The target is a predicted DNA-binding protein of the MmcQ/YjbR family, from an unclassified Fibrobacter.

Target sequence: MGRIRKEVSAITDKFISECFETQIFKRKSANDLIGYAEQKYGDKPEYLWERFPQFAAIRKHENKKWYCLLGTVEKSKVGLKGDEIIEVANFKIVPKELPGLLKKPGYLPAYHMNKKSWATVILDGTVPLTEIKKLLDKSYTLV

Starting minibinder: SKKKEWKKYYKKLKKLMKEYIKKTGDKDYKDEFNFELIFVKELTLKELKKFYEKVKKFIKELQ

Every structure here is a computed model, and every binding outcome is a prediction drawn from those models, not a measurement.

The first candidate, L62F, is predicted to be neutral. Leu62, in the binder's third helix, has no stable partner on the target, while phenylalanine reaches the target's Arg3, Ile4 and Glu7. The binder's Phe58 also picks up target Ile11. The added contact brings no advantage, so the starting design remains the parent.

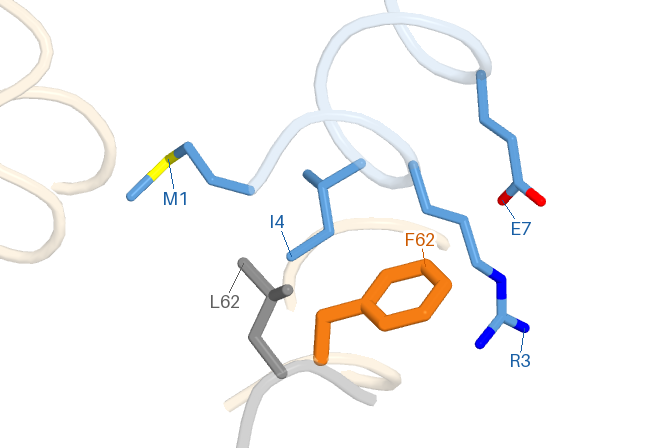
L62F beside target Met1, Arg3, Ile4 and Glu7, with the old side chain in gray, the new one in orange and target residues in blue. The close-ups each come from a single predicted structure, whose polar contacts are dashed; the discussion ignores those that don't recur across predictions.

M17L leaves computed binding about where it was. Position 17 lies in the binder's first helix, and neither methionine nor leucine makes lasting contact with the target, which probably explains why the swap matters so little.

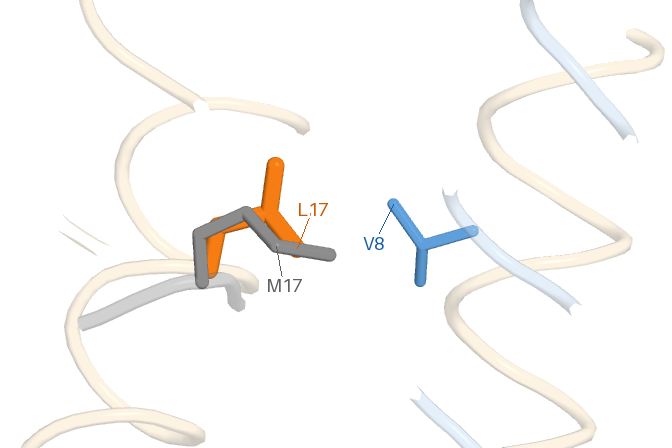
M17L, shown with the target's Val8.

E36F comes out behind in the prediction. In the parent, Glu36 on the second helix hydrogen-bonds to target Trp49 and rests against both Trp49 and Trp66. A phenylalanine might seem a natural neighbor for tryptophans, but the model can no longer place the binder reliably. The ring may be too bulky here, and it cannot accept that hydrogen bond.

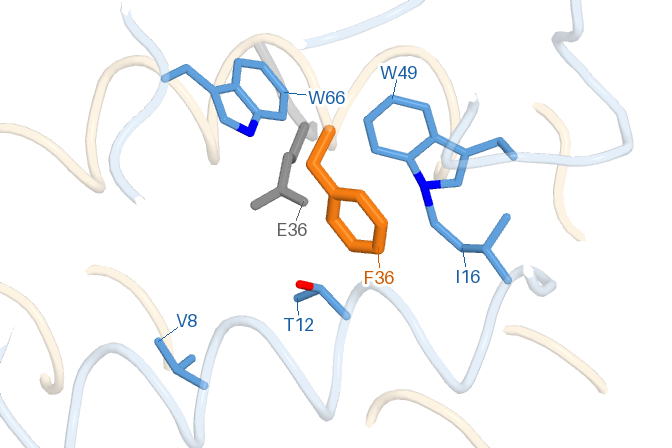
E36F with target Val8, Thr12, Ile16, Trp49 and Trp66.

With D31N, computed binding goes down sharply. The binder's Asp31, also on the second helix, lies against target Trp118 and hydrogen-bonds to it; with asparagine, no dependable complex emerges. The two side chains are nearly the same size, so the likely cause is the lost negative charge or the exchange of an acceptor oxygen for a donor group.

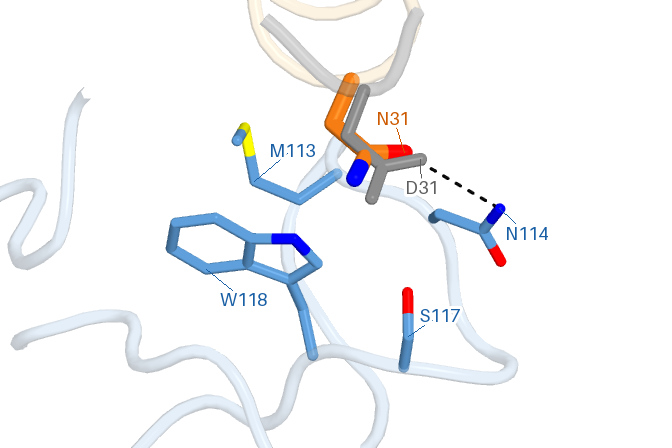
D31N among the target's Met113, Asn114, Ser117 and Trp118.

F51H is predicted to be beneficial and becomes the new parent. Phe51 on the third helix has no consistent target contact, and histidine only grazes target Trp49. More happens elsewhere: binder Tyr29 gains a hydrogen bond to the backbone of target Asn63 and leans on Lys65, while binder Asp31 meets target Asn114. In exchange, the binder's Glu32 and Glu36 lose their hydrogen bonds to the target's tryptophan side chains, and its Phe35 leaves target Tyr111. The benefit may be indirect, with the smaller, more polar ring letting the binder settle differently.

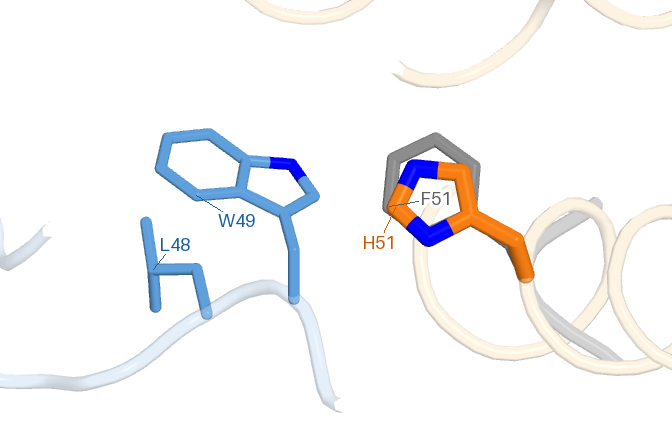
F51H near target Leu48 and Trp49, with the old binder laid onto the new pose.

D28P falls far behind the parent in the prediction. Asp28, early in the binder's second helix, forms salt bridges with target Lys65 and Lys92, and with proline the binder's placement becomes uncertain. Proline removes the charge, but it also constrains the backbone and lacks an amide hydrogen, so it may distort this end of the helix.

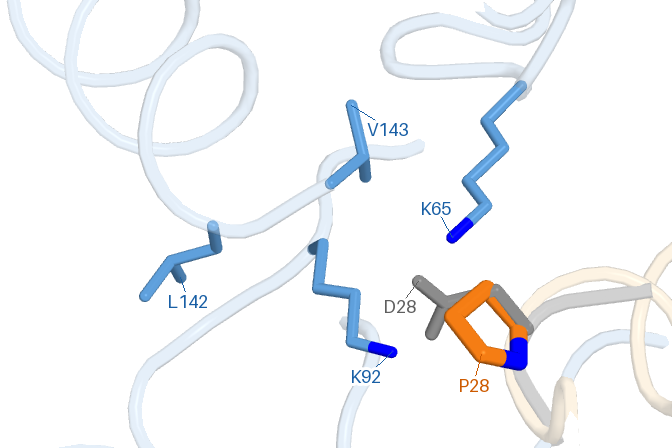
D28P with the target's Lys65, Lys92, Leu142 and Val143.

I38M+F58A is predicted to be deleterious. On the second helix, Met38 keeps isoleucine's contact with target His112 and extends to Tyr111. On the third, Ala58 gives up the packing of Phe58 against target Arg59 and Lys64. The binder shifts, and its Tyr29 loses hold of target Asn63 and Lys65. Removing the ring is a plausible cause, though the two mutations cannot be separated here.

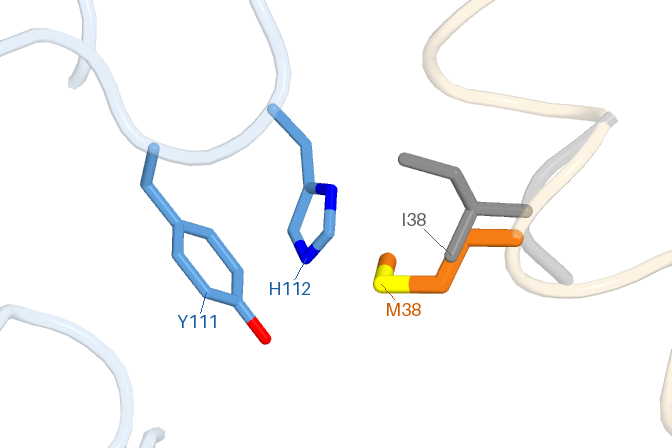
I38M next to target Tyr111 and His112.

E36D sends computed binding up and is carried forward. In this parent, Glu36 merely rests against target Trp49, whereas the shorter aspartate hydrogen-bonds to it. Binder Glu32 also recovers its bond to the side chain of target Trp66, although binder Phe35 slips off target Phe55. Trimming a methylene while keeping the charge seems to line both acids up with the NH groups of the tryptophan rings.

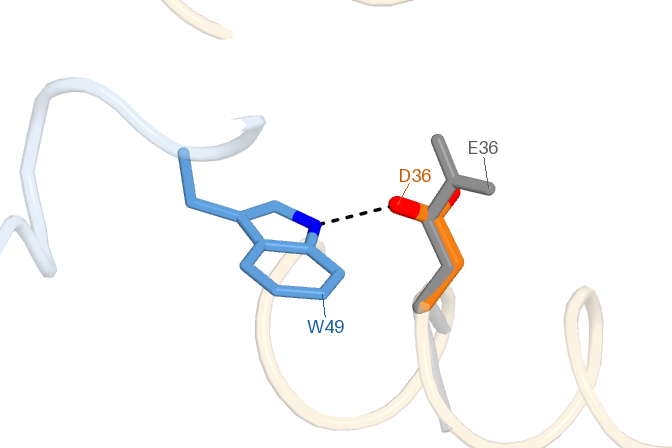
E36D beside the target's Trp49.

F58N comes out behind the new parent in the prediction. The binder's Phe58 lies against target Arg59 and Lys64, while asparagine only brushes Arg59. A backbone hydrogen bond gained between binder Glu42 and target Arg51 does not make up the difference. Arginine and lysine have long hydrocarbon stems, which probably suit a broad ring better than a small side chain, consistent with the earlier candidate containing Ala58.

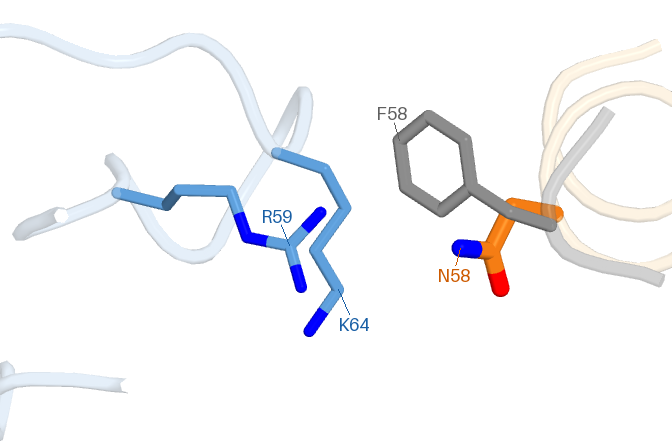
F58N with target Arg59 and Lys64.

Y29K is neutral in the prediction and is not kept. The binder's Tyr29 bonds to the backbone of target Asn63 and sits against Lys65; lysine bonds to the backbone of Lys64 instead. A salt bridge from binder Lys54 to target Glu50 also disappears. One attachment to this target loop can apparently stand in for another.

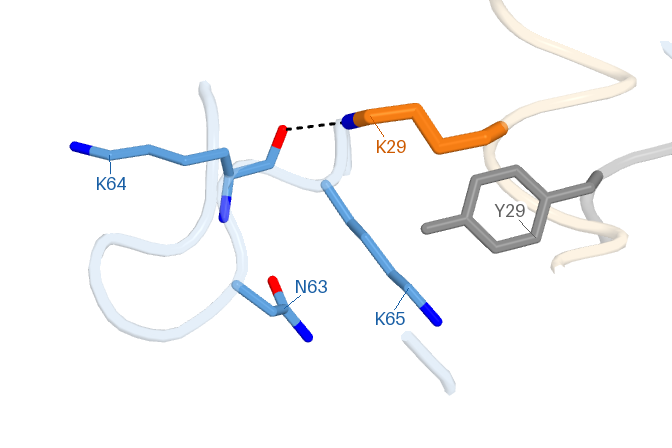
Y29K alongside the target's Asn63, Lys64 and Lys65.

F39L+L43H comes out ahead in the prediction, and both mutations join the parent. Leu39 on the second helix fits against the same target aromatics as phenylalanine did: Trp49, Phe52 and Phe55. In the following binder loop, Leu43 only skims target Arg51 and Phe52, while His43 settles onto Phe52. Binder Phe35 regains target Phe55 but loses Met113, binder Asp36 nestles against target Trp49, and binder Glu42 makes a backbone hydrogen bond with target Arg51. A slimmer side chain at 39 may let the helix seat better, and a ring at 43 may suit its aromatic neighbor, but either or both could be responsible.

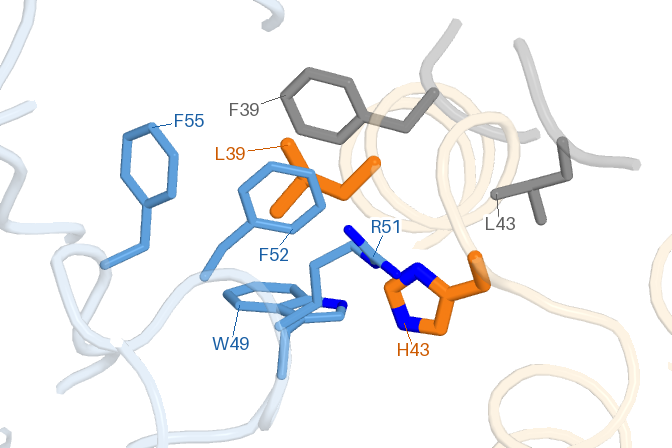
F39L+L43H with target Trp49, Arg51, Phe52 and Phe55.

For D28H+K50N, computed binding holds steady, and the parent stays. His28 gives up aspartate's salt bridges but hydrogen-bonds to target Lys92 and the Trp66 backbone, and it contacts Lys65, Trp118 and Val143. On the third helix, Asn50 loses the salt bridge that Lys50 makes with target Glu50, and binder Glu47 ends up near that like charge. Gains and losses may cancel. Either way, position 28 can do without a negative charge in this setting.

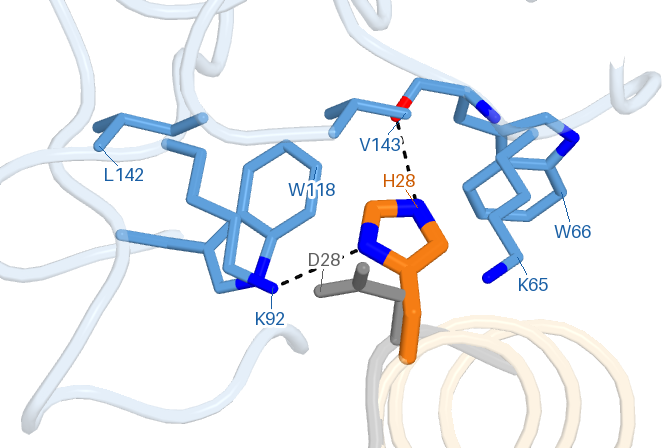
D28H among target Lys65, Trp66, Lys92, Trp118, Leu142 and Val143.

E32R+D36P is predicted to be strongly deleterious. The parent's Glu32 lies against target Lys65 and hydrogen-bonds to both the backbone and the side chain of Trp66, while its Asp36 bonds to target Trp49. With both replaced, the model finds no convincing way to dock the binder. Arginine would bring a positive charge next to a lysine, and proline in mid-helix could bend the binding surface, so each is a suspect.

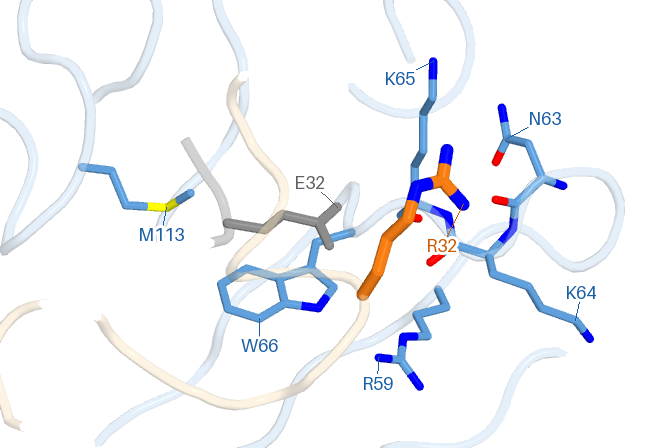
E32R laid onto the earlier design's pose, with target Arg59, Asn63, Lys64, Lys65, Trp66 and Met113.

D28L+Y29L draws level with the parent in the prediction. Leu28 trades salt bridges for packing against target Lys65, Lys92 and Val143. Leu29 loses tyrosine's bond to the target's Asn63 backbone and hardly reaches Lys65, while binder Phe35 regains target Met113. Nonpolar contact seems able to replace the polar interactions here, which suggests that proline's trouble at 28 has more to do with the backbone than with charge.

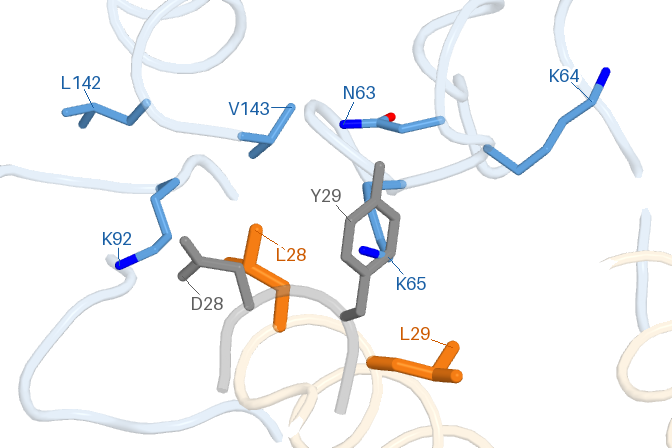
D28L+Y29L with the target's Asn63, Lys64, Lys65, Lys92, Leu142 and Val143.

L39I makes no real difference to computed binding, so leucine stays. Both isomers touch target Trp49, Phe52 and Phe55. This aromatic patch appears indifferent to where an aliphatic side chain of that size branches.

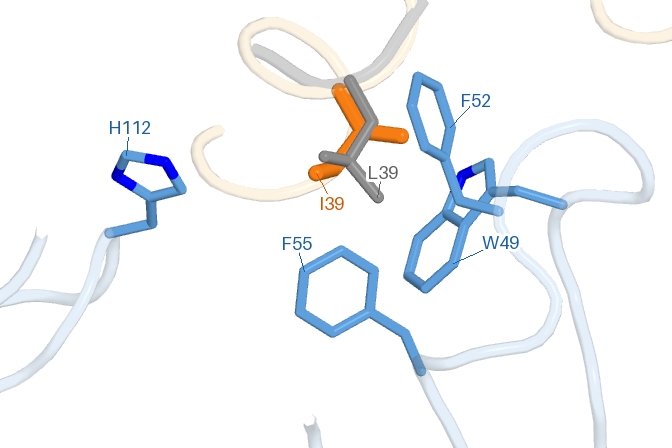
L39I with target Trp49, Phe52, Phe55 and His112.

E42R is predicted to be neutral. At the end of the binder's second helix, glutamate and arginine both make a backbone hydrogen bond with target Arg51 and rest on Phe52. Neither interaction requires a particular charge, which is probably why a full reversal is tolerated. The parent keeps Glu42.

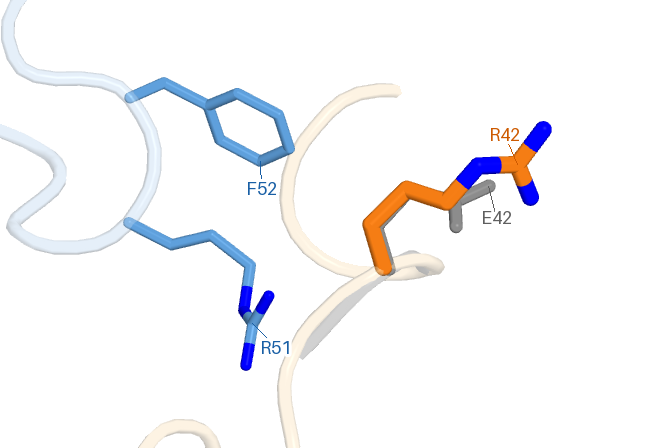
E42R beside the target's Arg51 and Phe52.

With I38H+H51W, computed binding goes down steeply. His38 retains isoleucine's contact with target His112 and adds a hydrogen bond to it. But where His51 lightly touches target Leu48 and Trp49, Trp51 grazes Ile11, and the whole binder moves. Its Tyr29 leaves target Asn63 and Lys65 for Arg5, which also pairs with binder Glu32. The large indole may force this rearrangement, though a contribution from His38 cannot be excluded. An extra hydrogen bond is no guarantee of a better design.

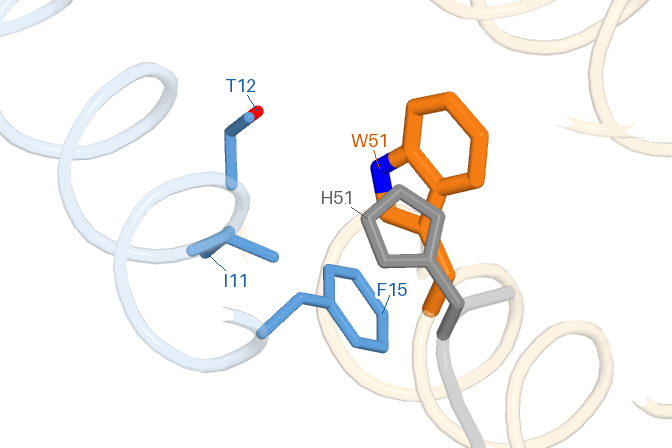
H51W with target Ile11, Thr12 and Phe15, the old binder laid onto the new pose.

Y29M+L39Y comes out behind in the prediction. Met29 lacks tyrosine's bond to the target's Asn63 backbone and makes only glancing contact with Lys64 and Lys65. Tyr39 keeps leucine's aromatic partners and adds hydrogen bonds to target Tyr111 and His112, so its contacts alone do not explain the drop. Since position 29 has tolerated other replacements, the bulk or buried hydroxyl of Tyr39 is a reasonable suspect, but neither mutation is tested alone.

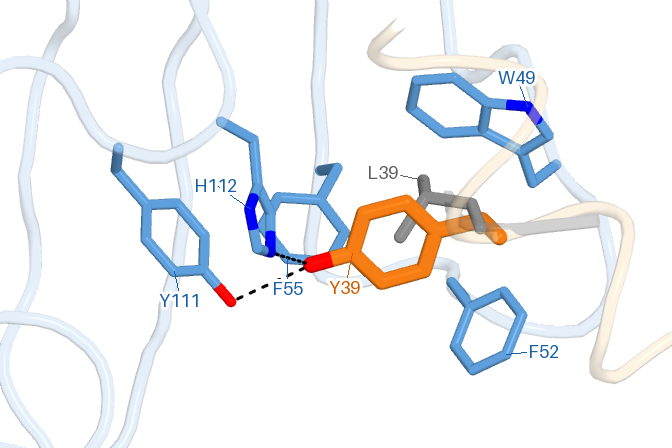
L39Y among target Trp49, Phe52, Phe55, Tyr111 and His112.

D28Q+E32Y is predicted to be deleterious. Gln28 replaces aspartate's salt bridges with hydrogen bonds to target Lys65 and the Leu142 backbone. Tyr32 spreads onto target Met113 and Trp118 and keeps the bond to the Trp66 backbone, but loses the one to its side chain. Binder Asp31 gains a salt bridge to target Lys92 while leaving Asn114, and binder Asp36 no longer sits snugly against target Trp49. Removing two acids beside the target's lysines may cost more than the added packing returns.

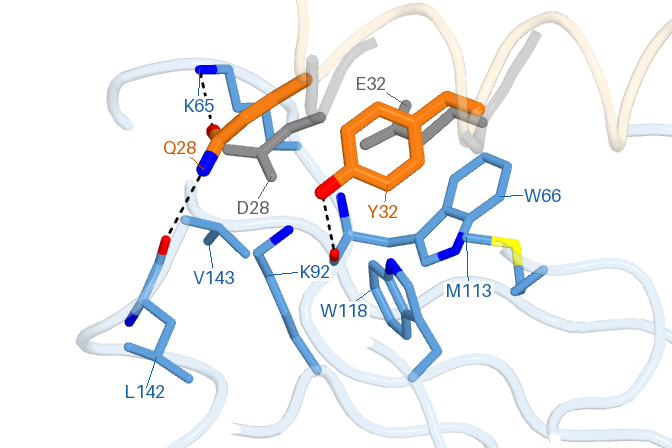
D28Q+E32Y with target Lys65, Trp66, Lys92, Met113, Trp118, Leu142 and Val143.

The best design overall carries E36D+F39L+L43H+F51H. It comes out far ahead of the start in the prediction, and its interface is modeled with confidence.

Final minibinder: SKKKEWKKYYKKLKKLMKEYIKKTGDKDYKDEFNFDLILVKEHTLKELKKHYEKVKKFIKELQ

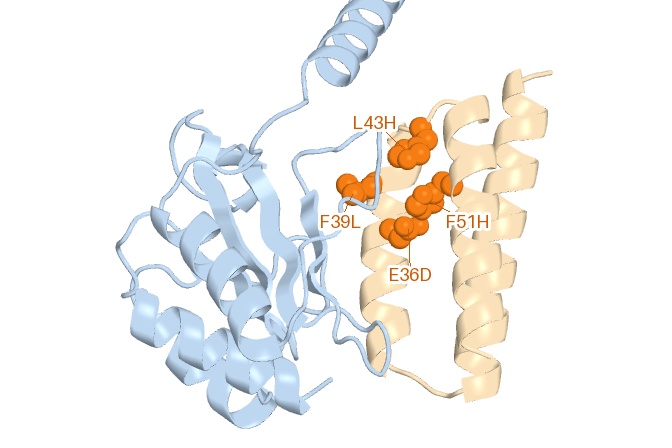
The whole final complex, with the target in pale blue, the binder in pale orange and the side chains that differ from the start as orange spheres.

Against this target, the predictions favor a binder whose second helix combines precisely placed acids with a hydrophobic face. Asp31, Glu32 and Asp36 hydrogen-bond to the target's Trp118, Trp66 and Trp49, respectively, and the details matter: aspartate is strongly preferred to asparagine at 31, and preferred to glutamate at 36. Binder Phe35, never mutated, sits among target Trp49, Phe55, Trp66, Leu69, Tyr111 and His112, with binder Ile38 alongside. A medium aliphatic residue at 39, leucine or isoleucine, together with histidine at 43 suits the patch around target Phe52.

On the third helix, the predictions prefer histidine to phenylalanine at 51, and a large ring at 58 to lie against target Arg59 and Lys64. Binder positions 28, 29 and 42 touch the target but accept quite different side chains, and the swaps at 17 and 62 gain nothing. The changes to avoid are proline in the second helix, loss of the acids at 31 or 36, and a small residue at 58. On the less certain evidence of paired mutations, the predictions also disfavor replacing Glu32 or Ile38, and introducing tyrosine at 39 or tryptophan at 51.